Our target is RimP from Actinomycetaceae, a factor that helps bacterial ribosomes mature. The site is an exposed beta strand, together with a neighbouring helix and the loops around them.

Here is the target: MAHPARDARLEELLGPVVAREDLELDTVVRTRSGGTPLVRVTVDTPLVEGAGEQARVDSDTLAAVSRAVSAALDRADPIDGEYLLEVSTPGAERELTEPRHWKRQVGLPVRVKLRDGGHVSGRVRAADDVSATLETDGGTTTIEYANMKKARARVELGSKD

And here is our starting minibinder, 74 residues long: SEKLKIIISRYYKDGNGKEIFRQLRFPKKAFASGELPEEYKDTFIRIAMKYFGMTEEEAKKQLEEEKKLYKKLQ

A model of the two together, with the target as the first chain:
């Protein structure tokens, strides 16, 4: 399966720019959308471990960081030819690929596809740099990230609350 | 001067709940003469229509407004 390539040089350029807006840079990927080159910058609020559900990026903050990213790219001019720039928040059902994504998901639901072919769904009770502990219908289980093939945040439709 | 460029910016939310600020960008050298070269105008119009929901008339109007803004900044 082809995965959009993260661009470490652009991440290095834009990390400080995003940080000055009091946000955390998640990723910068270079890909194509319908044949048009696309640079996708994903931003998030800074991770606050132990705070439970994390703050969301509001629209004014997204606009501000987007202007800052745009200005930085104008100055560096690192890409030949025309392209689309997207500066975005993570989606509600983002893929979880790093420990920091898991730490942000504490208290929230996920679905995990295991390398052995099994699936696990539950709420994240805890996450550290090597594993996540989930509360499932069958009880609590701890899964090392190395044993995960794919993991994705989930949204509960029709909340029971 | 190098700051002026023809761009379209839009905010939208996709089916996965991502909030997205999207811009079309051209290389800095495209603006060296102060006007988007003819070779980029068709590209601008096609992308504006395909990715930003503009009609052809709206895209052409945007090109004219950018040219007017550039001349004012000289």

All the structures and binding effects that follow are computed, not measured, and may be mistaken.

At the start, the binder's second strand pairs with the target's strand: binder E19, F21, Q23 and R25 make backbone hydrogen bonds with target T89, V87, L85 and Y83, respectively. Each round makes replacements in the best binder so far, which we call the incumbent.

We begin with F26I, which is predicted to roughly match the incumbent. F26, late in the pairing strand, rests against target E82, whereas isoleucine only grazes it. Binder F21 meanwhile picks up target L62 and A63. The ring at position 26 seems dispensable here, but with no clear gain, we keep it.

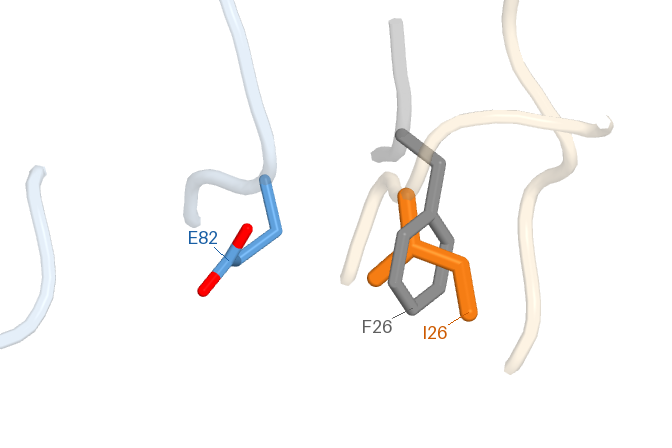
F26I beside target E82, with the old side chain in gray, the new one in orange and target residues in blue. Throughout, dashed lines are the polar contacts of just the one model drawn; the text goes by what most predictions agree on, which may be fewer bonds.

Round two combines E19P, R22H and K28R, probably a far worse binder by prediction. The variant cannot be placed reliably, so we reason from the old contacts. R22 forms a salt bridge with target E86, and K28 bonds to the backbone of target D74. Proline lacks an amide hydrogen and may disrupt the pairing at position 19, though the three effects are inseparable.

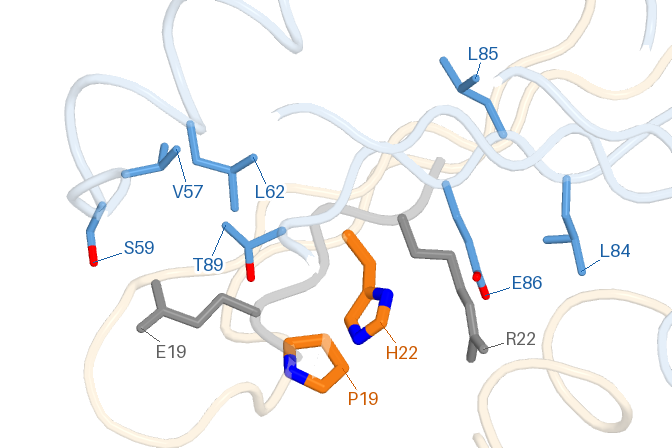
E19P and R22H, laid onto the earlier design's pose, near target L84, E86 and T89.

With Y12G, R22H and Y51H, modelled engagement of the target wanes. H22 keeps a hydrogen bond to target E86 but loses the salt bridge. H51, on the binder's helix, still reaches target S33 and L84. Glycine gives up a faint touch on target E86 and may loosen the first strand, and nearby binder N16 loses its hydrogen bonds to the target. Any of these could contribute.

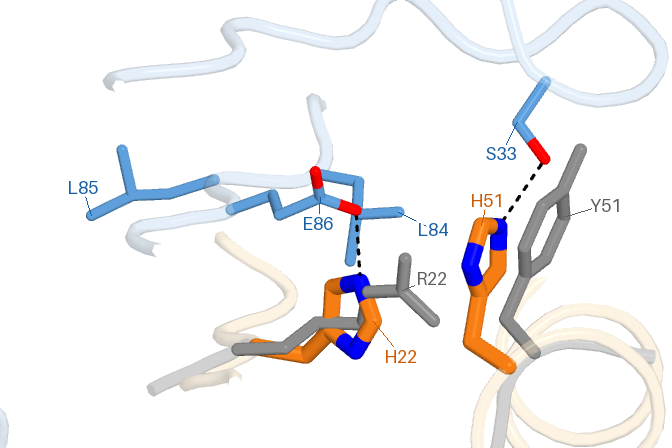
Y51H and R22H near target S33, L84 and E86, with the old binder laid onto the new pose.

Next comes F21V alone, and the result is a tighter predicted binder than the incumbent. Valine preserves the backbone pairing with target V87 and the packing on S66, and adds contact with L62. Its branched side chain favors strands and plausibly fits well against the target helix. We carry F21V forward.

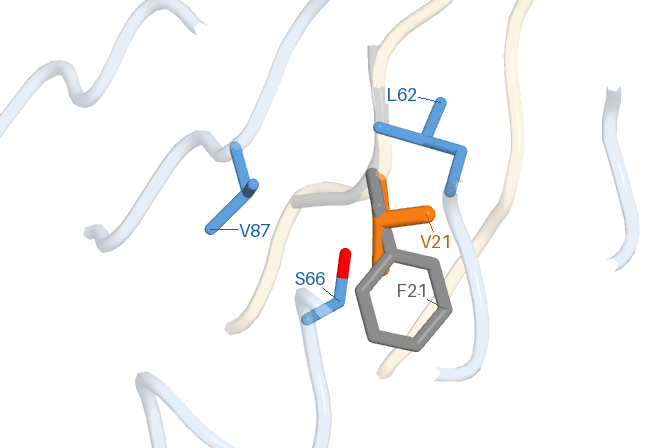
F21V among target L62, S66 and V87.

In round five, I47S comes out about level with the incumbent in the predictions. This helix position trades packing on target T36 for a hydrogen bond to target E82. Binder K50 and Y51 gain bonds to the backbone of target G34 while other contacts slip away, so the changes may cancel. I47 stays.

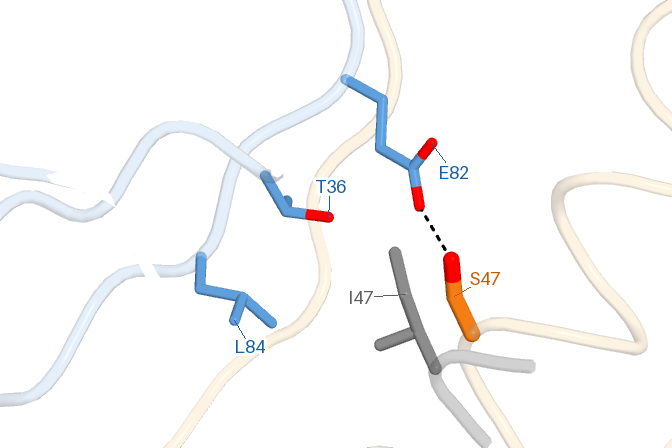
I47S with target T36, E82 and L84.

Now take E19Y, P27E and Y51L, expected to make a much worse binder. There is no trustworthy pose to inspect. In the incumbent, E19 pairs with target T89, P27 lies against target G81 and E82, and Y51 hydrogen bonds to target S33. Leucine has no hydroxyl to offer, which is one possible cause among several.

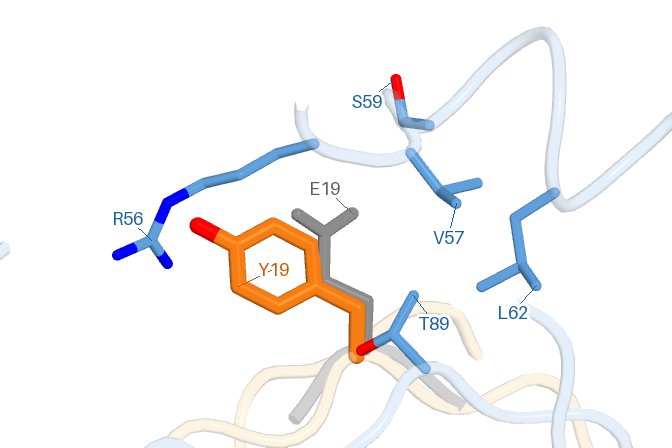
E19Y near target V57, S59, L62 and T89.

With K3E, V21A and R25P, predicted engagement falls sharply, and the binder's placement becomes uncertain. R25 had bonded to target S70 and Y83 and packed along L85; proline would remove that side chain and probably break the pairing. In addition, K3E puts an acid near target D77, and alanine offers less surface to target L62.

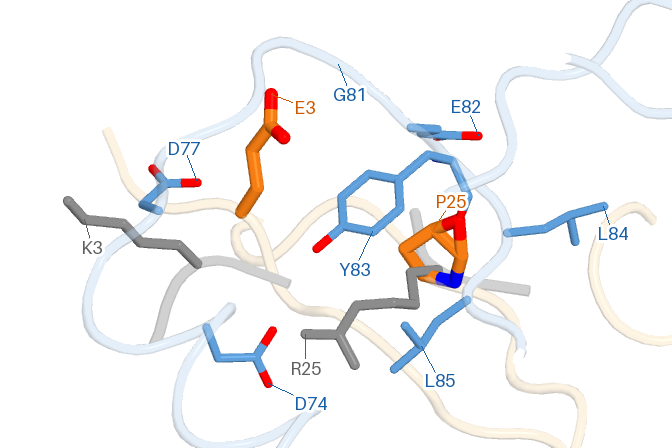
R25P and K3E with target D74, D77, Y83 and L85.

Round eight tests L4F, modelled as about as tight a binder as the incumbent. Leucine, in the first strand, only brushes the target. Phenylalanine leans on target Y83, and a backbone hydrogen bond to target D74 appears, but binder I47 leaves target T36. New contacts need not add up to a gain, and L4 remains.

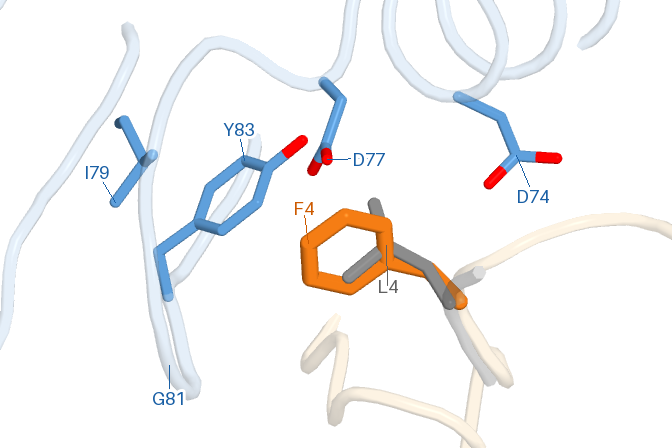
L4F near target D74, D77 and Y83.

The set K3N, Q23I and R25P is predicted to underperform the incumbent by a wide margin. Again no dependable pose emerges. K3 had rested on target D77, and isoleucine cannot reproduce the side-chain hydrogen bond from Q23 to target S70. Proline at position 25 is a recurring suspect, although we never see it alone.

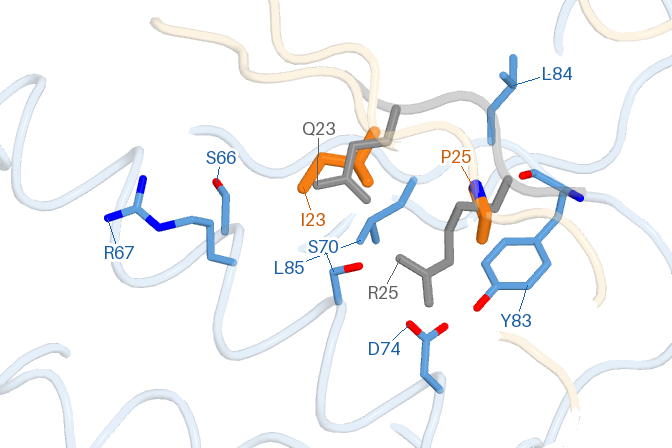
R25P and Q23I with target S70, Y83 and L85.

Round ten brings L4E, L24V and R25E, computed to be a far worse binder. V24 still touches target L84, as leucine did, and E4 makes no lasting contact. E25 keeps a bond to target S70 but loses the pairing with Y83 and the packing on L85. It also sits close to target D74, so repulsion between acids is a reasonable explanation.

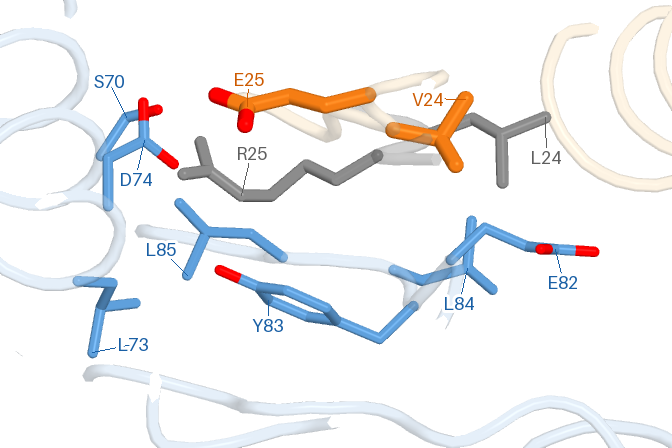
R25E and L24V beside target S70, D74, Y83 and L84.

With E19L, Q23P and R25E, modelled engagement drops steeply, leaving no reliable pose. All three positions had paired with the target strand. Proline at 23 would likely interrupt the middle of that ladder, opposite target L85, perhaps compounding the charge reversal at 25.

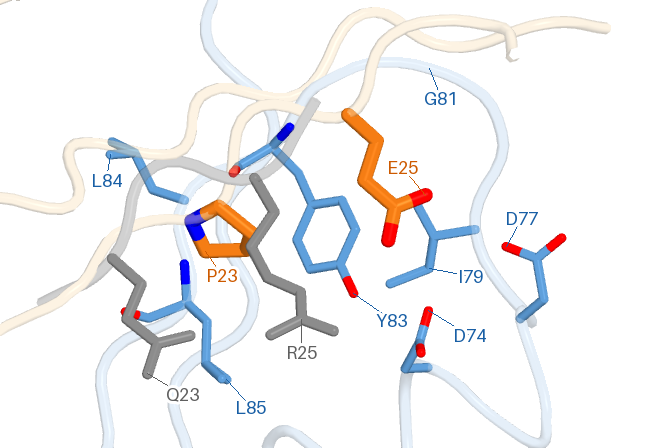
R25E and Q23P, laid onto the earlier design's pose, near target D74, Y83 and L85.

Round twelve evaluates E19L, V21L and R25E, giving a looser predicted binder than the incumbent. Here the backbone pairing survives at all three positions. L19 adds packing on target S59 and L62, and L21 shifts from target S66 to A63. E25 keeps much of arginine's hold, but it no longer packs on target S70, and binder Q23 loses its bond there. A weaker grip on the helix may outweigh the added packing.

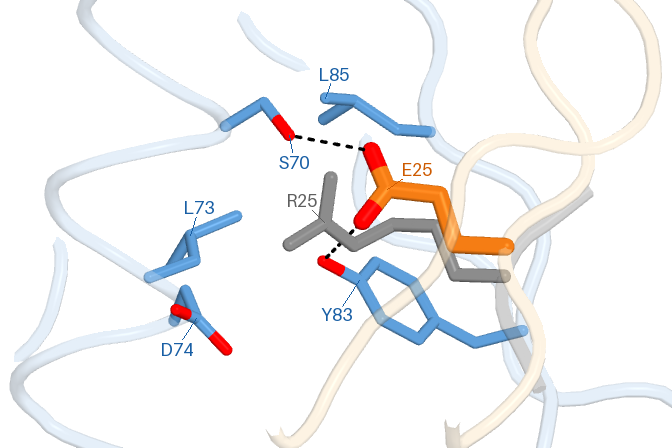
R25E among target S70, D74, Y83 and L85.

Next, I6Q, E19D and Q23H together are predicted to outperform the incumbent by a wide margin. I6 scarcely reached target S70, whereas Q6 hydrogen bonds to it. H23 bonds to target S66 in place of S70 and stays paired with L85, while D19 retains the pairing with target T89. Elsewhere, binder S1, K3 and Y12 gain polar contacts with target D77, D80 and E86, respectively. Giving both helix serines a partner may explain the gain, but no single replacement can take the credit. All three go forward.

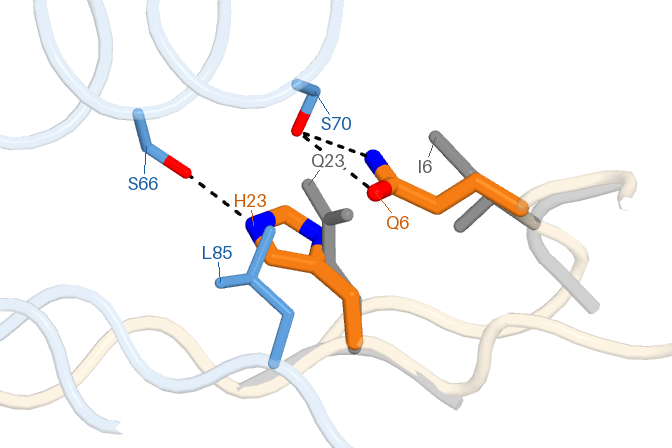
Q23H and I6Q with target S66, S70 and L85.

Round fourteen tries L4H, Y12A and V21M, which the predictions mark as probably a worse binder. H4 stays against target Y83 and bonds to the backbone of G81, and M21 keeps valine's partners. Alanine removes the hydrogen bond from Y12 to target E86, and binder K3 loses its salt bridge with target D80. Those polar losses could account for the decline.

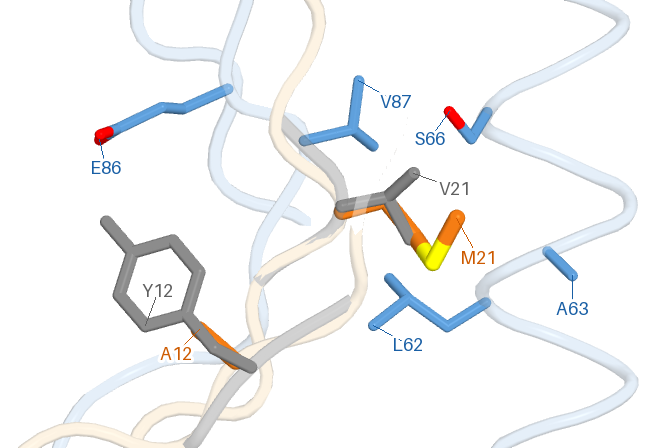
V21M and Y12A near target L62, S66, E86 and V87.

With V21F, H23Y and Y51H, computed engagement wanes greatly. The strands still pair, but Y23 only packs on target S66 where histidine made a hydrogen bond, and the binder's first two residues lose their bonds to target D77. H51 remains against target S33 and L84. Two larger rings facing the target helix may fit less well, though the contacts only partly explain so large a drop.

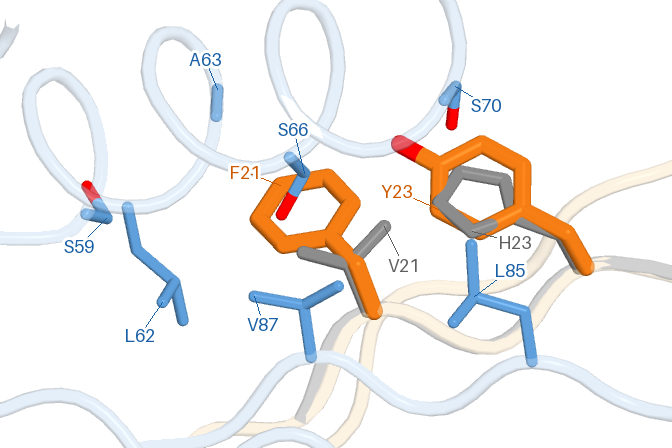
V21F and H23Y beside target L62, A63, S66 and L85.

Round sixteen evaluates K3Y, R25W and F26H, and the result is a much looser predicted binder, with no credible pose. In this incumbent, K3 and R25 form salt bridges with target D80 and D74, and F26 rests on target E82. Removing two positive charges from an acidic patch is a plausible cause, as is tryptophan's bulk.

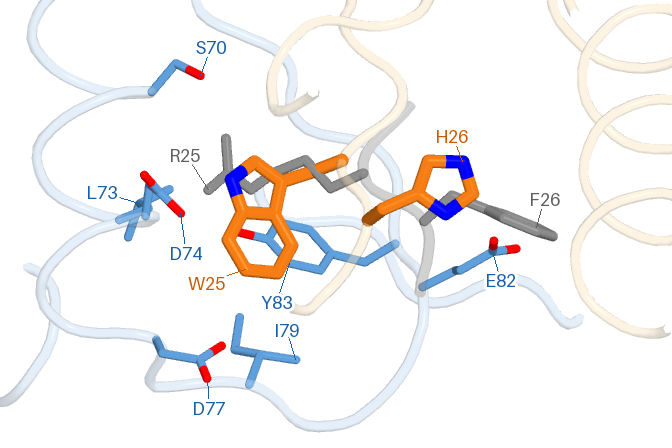
R25W and F26H with target D74, E82 and Y83.

The best design overall is therefore the one from round thirteen, carrying I6Q, E19D, F21V and Q23H. It is predicted to bind far better than the start, with a confidently modelled interface.

Here is its sequence: SEKLKQIISRYYKDGNGKDIVRHLRFPKKAFASGELPEEYKDTFIRIAMKYFGMTEEEAKKQLEEEKKLYKKLQ

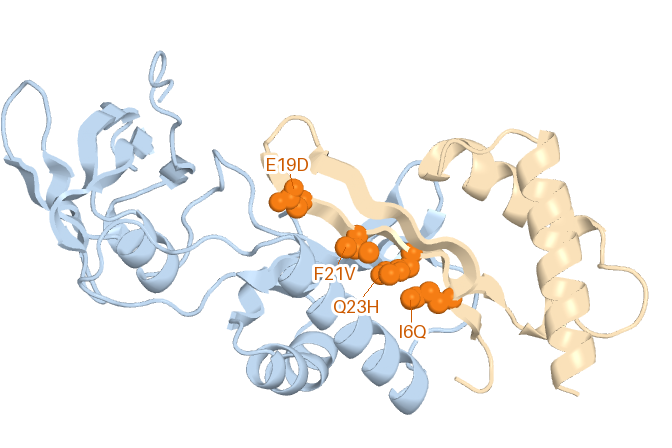
The whole final complex, with the target in pale blue, the binder in pale orange and the side chains of I6Q, E19D, F21V and Q23H as orange spheres.

So what does this target want? The predictions favor an unbroken binder strand, with positions 19, 21, 23 and 25 paired to target T89, V87, L85 and Y83. Facing the target helix, they favor compact, hydrophobic valine at 21, the only improvement tested in isolation. They also favor hydrogen-bonding side chains at 6 and 23 for target S70 and S66, seen together with aspartate at 19.

Around that core, the favored design meets target D80, E86 and D74 with positive side chains at 3, 22 and 25. It covers target L84 with aromatic residues at 51 and 52, and uses tyrosines at 12 and 51 to bond with target E86 and S33. Binder positions 4, 26 and 47 each tolerate the single replacement tried. On the evidence of combined replacements, the predictions argue against proline within the paired stretch, giving up arginine at 25, especially for an acid, and placing large aromatic rings at both 21 and 23.